# Fitting a minibinder along a helix of an Arc-like protein

A long helix offers no deep pocket, so a binder has to match its chemistry turn by turn. Here that meant a surface where acidic, amide and basic side chains lay among hydrophobic ones. The target was an Arc-like DNA binding domain-containing protein from Acinetobacter, and the binder was a 78-residue minibinder with two helices. All structures and outcomes were predicted computationally, and none was tested by experiment.

Target sequence: MSNQTDHTIVRLRVPPELKQKIEDSAEKNNRSQSAEMVARLEQSFEPEVKVSETLEFELMKRSYLDQAQQVKELKEMVEKLIKQLIDHPV

Starting binder: MSASNEKEYIRILKEVIRLFPLTVIAHQDFLKYLNIFGGTSSSKVFKEASANFKAADKTFTDNRAEFKKLAAEKEALL

Each variant was made from the best design so far, called the reference, and compared with it. Mutated residues always belong to the binder, and the partners they touch belong to the target.

## Phe60Asn

Phe60, in the binder's second helix, lay against target Gln67, Gln70 and Val71. With asparagine there, the variant was expected to be a weaker binder and was dropped. It could not be placed reliably on the target, so lost ring packing was only a plausible explanation.

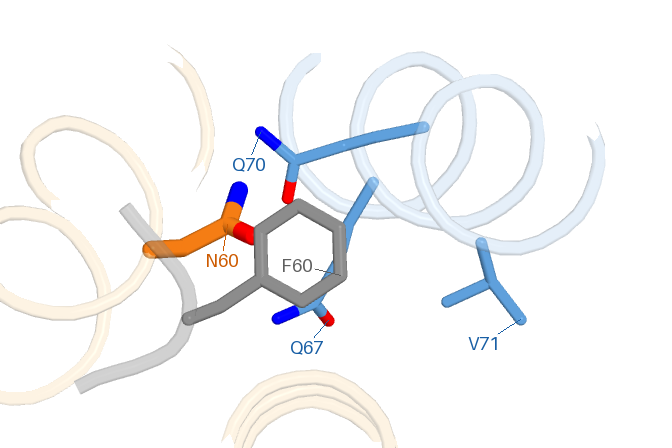
Phe60Asn beside target Gln67, Gln70 and Val71, with the old side chain gray, the new one orange and target residues blue. Dashes in these pictures mark polar contacts in a single prediction; some don't hold up in repeat predictions, and the text doesn't count them.

## Glu6Arg/Lys74Ala

Glu6, in the first helix, touched Val90 at the target's C terminus. Lys74, in the second, met Leu81 and hydrogen-bonded to Gln84. This variant was expected to be a far stronger binder and became the reference.

Arg6 hydrogen-bonded to the backbone of Leu85 and His88 and rested against Leu85 and Val90, while Ala74 only grazed Leu81. Nearby packing shifted, with binder Ile10 reaching target Leu85. Arginine may have capped the carbonyls exposed where the target helix ends, although neither mutation was tested alone.

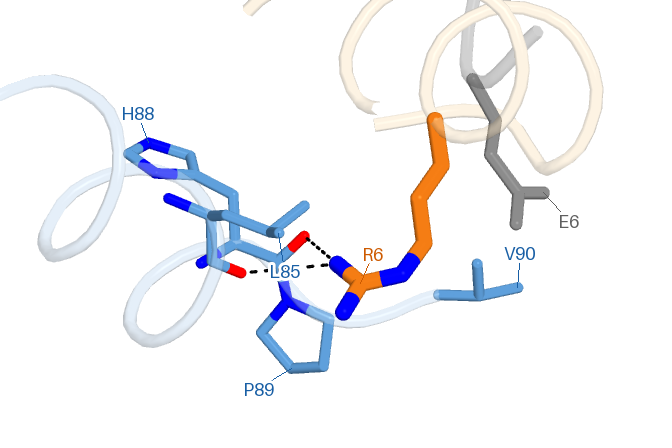
Glu6Arg with target Leu85, His88, Pro89 and Val90.

## Phe20Tyr

Midway along the first helix, Phe20 sat against target Val71, Leu74 and Lys75. Tyrosine left predicted binding about the same and was not kept. Its ring met the same partners, suggesting that the hydroxyl added little.

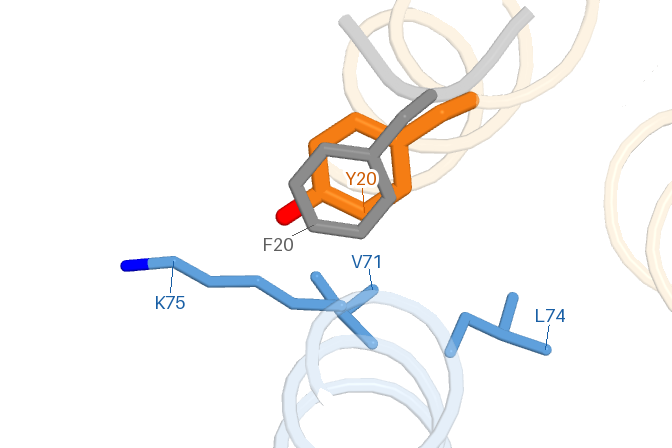
Phe20Tyr with target Val71, Leu74 and Lys75.

## Leu34Val

Further along that helix, Leu34 nestled among target Phe57, Met60, Lys61 and Tyr64. The valine variant was expected to bind about as well, and the reference stayed. The shorter side chain only brushed Phe57, so leucine's reach seemed dispensable, perhaps offset by a hydrogen bond gained between binder Asp57 and target Ser63.

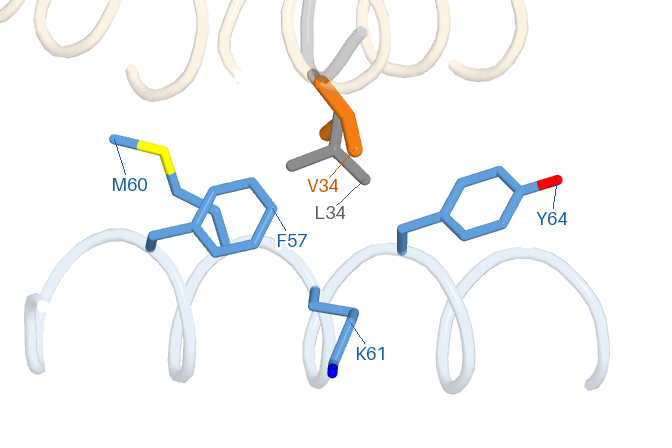
Leu34Val with target Phe57, Met60, Lys61 and Tyr64.

## Phe60Asn on the Glu6Arg/Lys74Ala background

In this reference, Phe60 still covered target Gln67, Gln70 and Val71. Asparagine was again expected to give a weaker binder and was set aside. Asn60 hydrogen-bonded to Gln67 but lost Gln70 and Val71. A small polar group apparently could not replace the ring's broad surface.

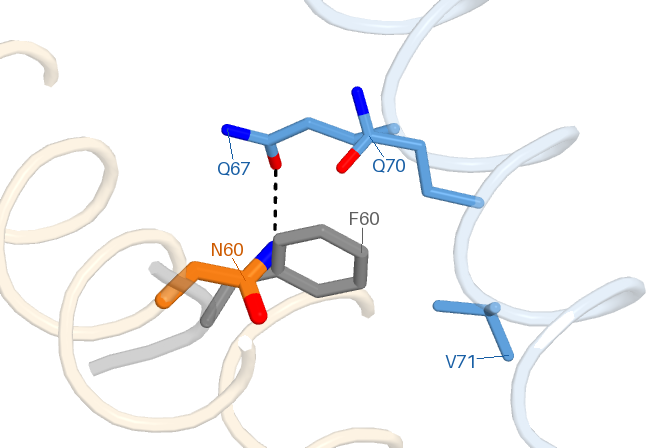
Phe60Asn with target Gln67, Gln70 and Val71.

## Leu31Val/Glu75Gln

Leu31, in the first helix, touched target Tyr64, while Glu75, late in the second, formed a salt bridge with Lys80. Predicted binding hardly moved, and neither mutation was retained. Val31 still reached Tyr64, but Gln75 made only glancing contacts. The bridge may have been worth little, as is common for charges exposed to water.

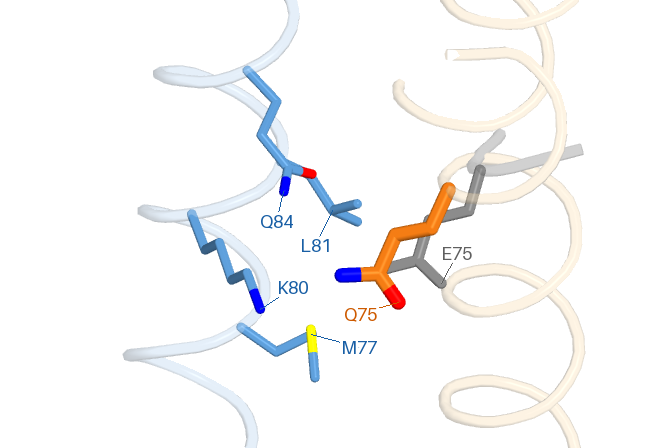
Glu75Gln with target Met77, Lys80, Leu81 and Gln84.

## Phe30Ser

Phe30, in the first helix, leaned on target Ser63, Tyr64 and Gln67. The serine variant was expected to be a stronger binder and took over as the reference.

Ser30 traded that packing for a hydrogen bond to Gln67, and binder Ser43 gained a backbone hydrogen bond with target Pro47. A hydroxyl probably suited this fairly polar patch better than a bulky ring, though the distant adjustment may also have helped.

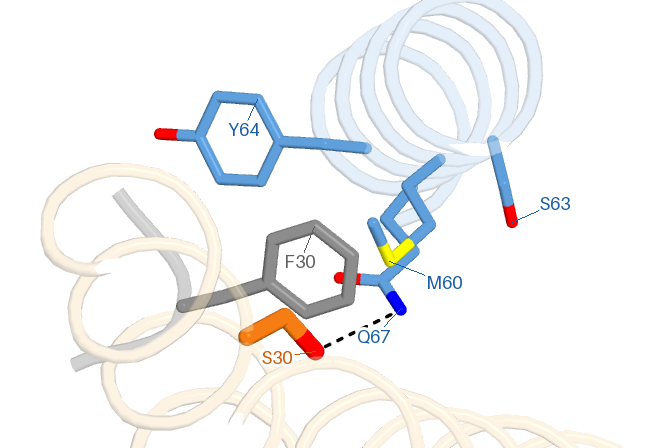
Phe30Ser with target Met60, Ser63, Tyr64 and Gln67.

## Ser42Glu

Ser42, in the loop between the binder's helices, skimmed target Glu46, Pro47 and Val49. Glutamate was expected to make little difference and was not adopted. It settled against Pro47, but binder Ser41 and Ser43 lost their backbone hydrogen bonds to the target, so gains and losses may have cancelled.

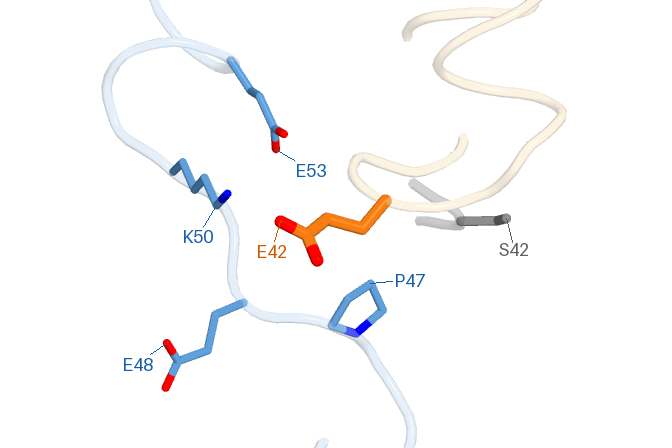
Ser42Glu, with the old binder superimposed on the new pose, near target Pro47, Glu48, Lys50 and Glu53.

## Leu34Lys/Phe67Trp

Leu34 contacted target Phe57, Met60, Lys61 and Tyr64, and Phe67, in the second helix, contacted Leu74, Met77 and Val78. Together the mutations were expected to make a weaker binder, so the reference held.

Lys34 lost Phe57 and Met60, and Trp67 lost Val78. A positive charge beside target Lys61 could have been unfavorable, or the larger ring could have fitted poorly. This variant could not separate the two.

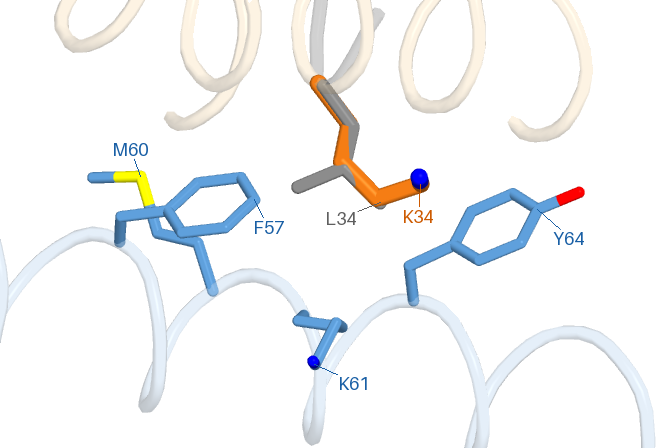
Leu34Lys with target Phe57, Met60, Lys61 and Tyr64.

## Phe46Lys

Early in the second helix, Phe46 lay against target Glu53, Glu56 and Phe57. A stronger binder was expected with lysine, and this variant became the reference.

Lys46 touched Glu53, while binder Phe37 gained contact with target Glu53 and Glu56. Binder Ser41 and Ser43 lost their backbone hydrogen bonds to the target. A positive charge plausibly suited this acidic stretch, although no salt bridge appeared there.

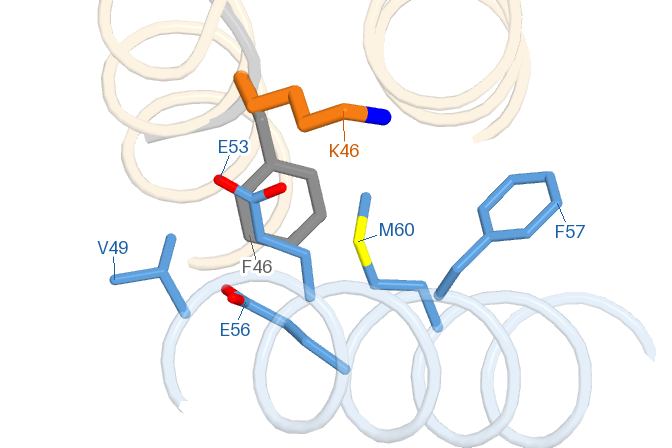
Phe46Lys with target Val49, Glu53, Glu56, Phe57 and Met60.

## Leu31Gly

Leu31 rested on target Tyr64. With glycine, the variant was expected to be a comparable binder, leaving the reference in place. The contact almost vanished, which suggested that it had contributed little.

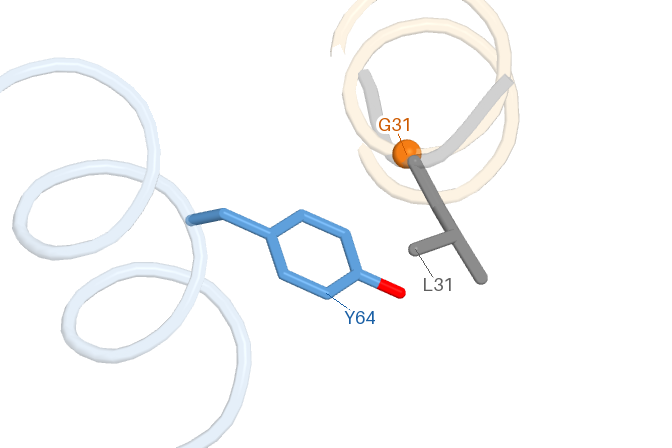
Leu31Gly beside target Tyr64.

## Leu31Gly/Gly38Ala

Here the mutation of Leu31, next to target Tyr64, was paired with one at Gly38, which scarcely reached Phe57 from the first helix. Expected binding was again similar, and the pair was not kept. Gly31 largely released Tyr64, while the methyl group of Ala38 met Phe57, apparently too small an addition to matter.

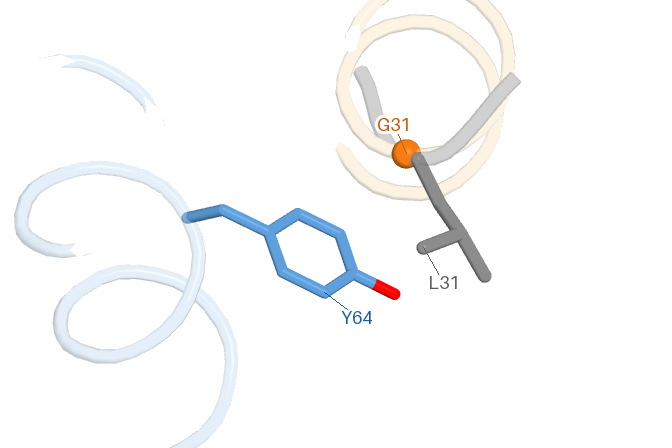
Leu31Gly, from the paired variant, beside target Tyr64.

## Leu34Met/Phe53Val

Leu34 occupied its patch between target Phe57 and Tyr64, and Phe53, in the second helix, touched Met60 and Ser63. Neither a stronger nor a weaker binder was expected, so the reference remained. Met34 kept leucine's partners and Val53 kept Met60, which may have sufficed even though binder Ser30 lost its hydrogen bond to target Gln67.

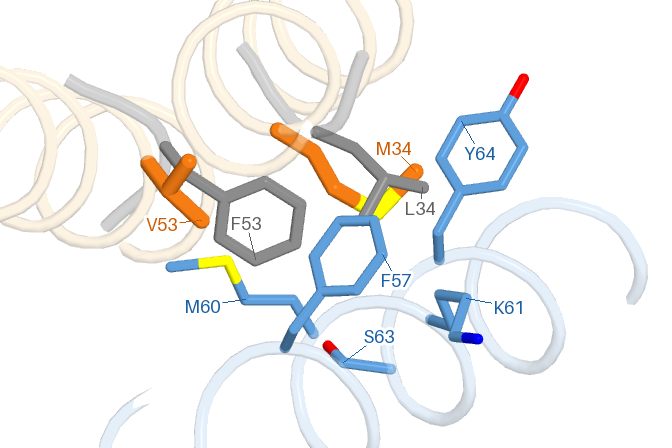
Leu34Met/Phe53Val with target Phe57, Met60, Lys61, Ser63 and Tyr64.

## Ser43Lys

At the start of the second helix, Ser43 hydrogen-bonded to target Glu53. Lysine brought no clear change in predicted binding and was not carried forward. It only grazed Val49 and Glu53, suggesting that the hydrogen bond was expendable and that another positive charge nearby offered little.

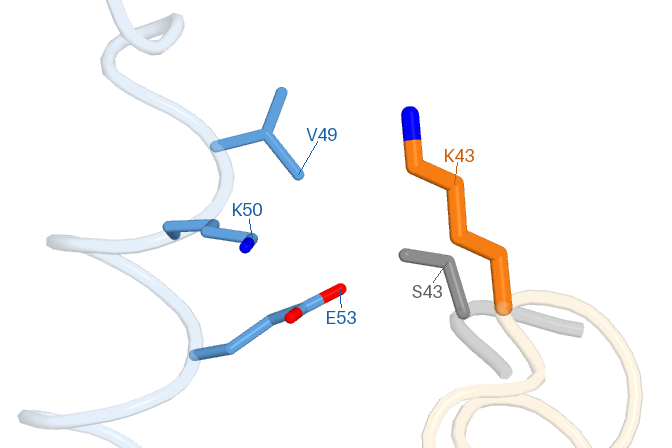
Ser43Lys with target Val49, Lys50 and Glu53.

## Met1His/Leu34Trp

The binder's N-terminal Met1 touched target His88, and Leu34 sat among Phe57, Met60, Lys61 and Tyr64. The variant was expected to bind much like the reference, which stayed. His1 found no lasting partner, while Trp34 kept leucine's contacts and hydrogen-bonded to the Phe57 backbone. Position 34 seemed to have room for a large ring.

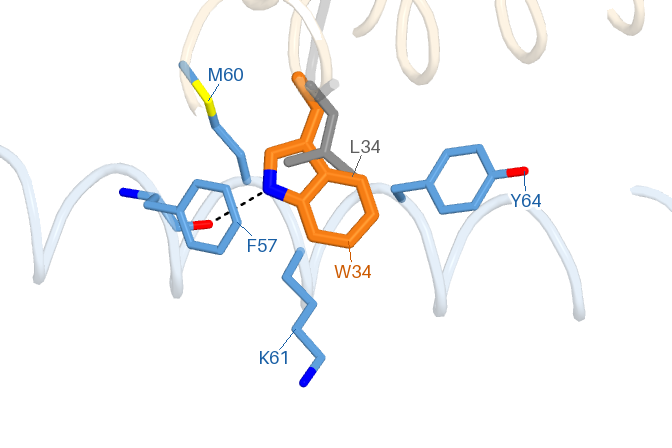
Leu34Trp with target Phe57, Met60, Lys61 and Tyr64.

## Arg64His

Arg64, in the second helix, lay along target Gln70 and Leu74. Histidine was expected to give an equivalent binder and was not retained. It touched the same residues, so packing probably mattered more here than charge.

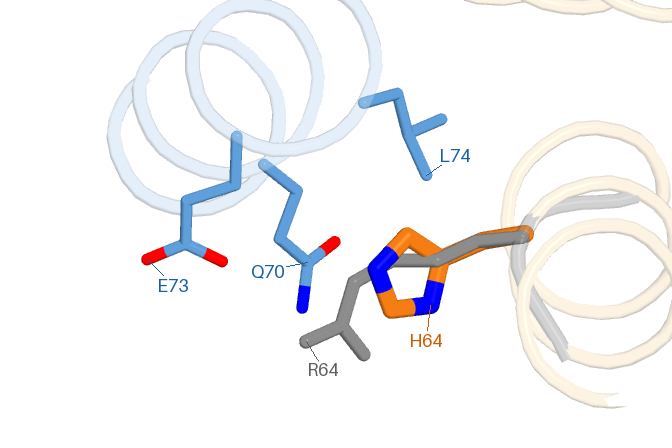
Arg64His with target Gln70, Glu73 and Leu74.

## Glu6Arg/Phe30Ser/Phe46Lys/Lys74Ala

The best design overall carried these four mutations and was expected to be a far stronger binder than the start, with a confidently predicted interface.

Final binder: MSASNRKEYIRILKEVIRLFPLTVIAHQDSLKYLNIFGGTSSSKVKKEASANFKAADKTFTDNRAEFKKLAAEAEALL

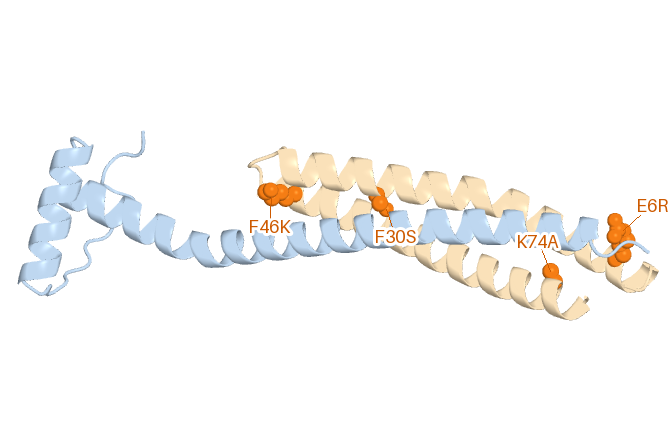
The whole final complex, with the target pale blue, the binder pale orange and side chains that differ from the start as orange spheres.

## What this target asked of a binder

The predictions favored hydrophobic packing along the target from Val71 to Leu85, supplied by binder Tyr9, Leu13, Phe20, Phe60 and Phe67. The evidence was clearest for Phe60, while Tyr9 and Leu13 were never mutated.

Elsewhere they favored polar partners on the binder: a small hydrogen-bonding residue at 30 facing target Gln67, lysine at 46 beside the acidic stretch, and arginine at 6 reaching the target's C-terminal backbone, tested only together with alanine at 74. Binder position 31 tolerated smaller residues, and 34 accepted hydrophobic ones of varied size.

The predictions argued against asparagine at 60, phenylalanine at 30 or 46, and the combination of lysine at 34 with tryptophan at 67.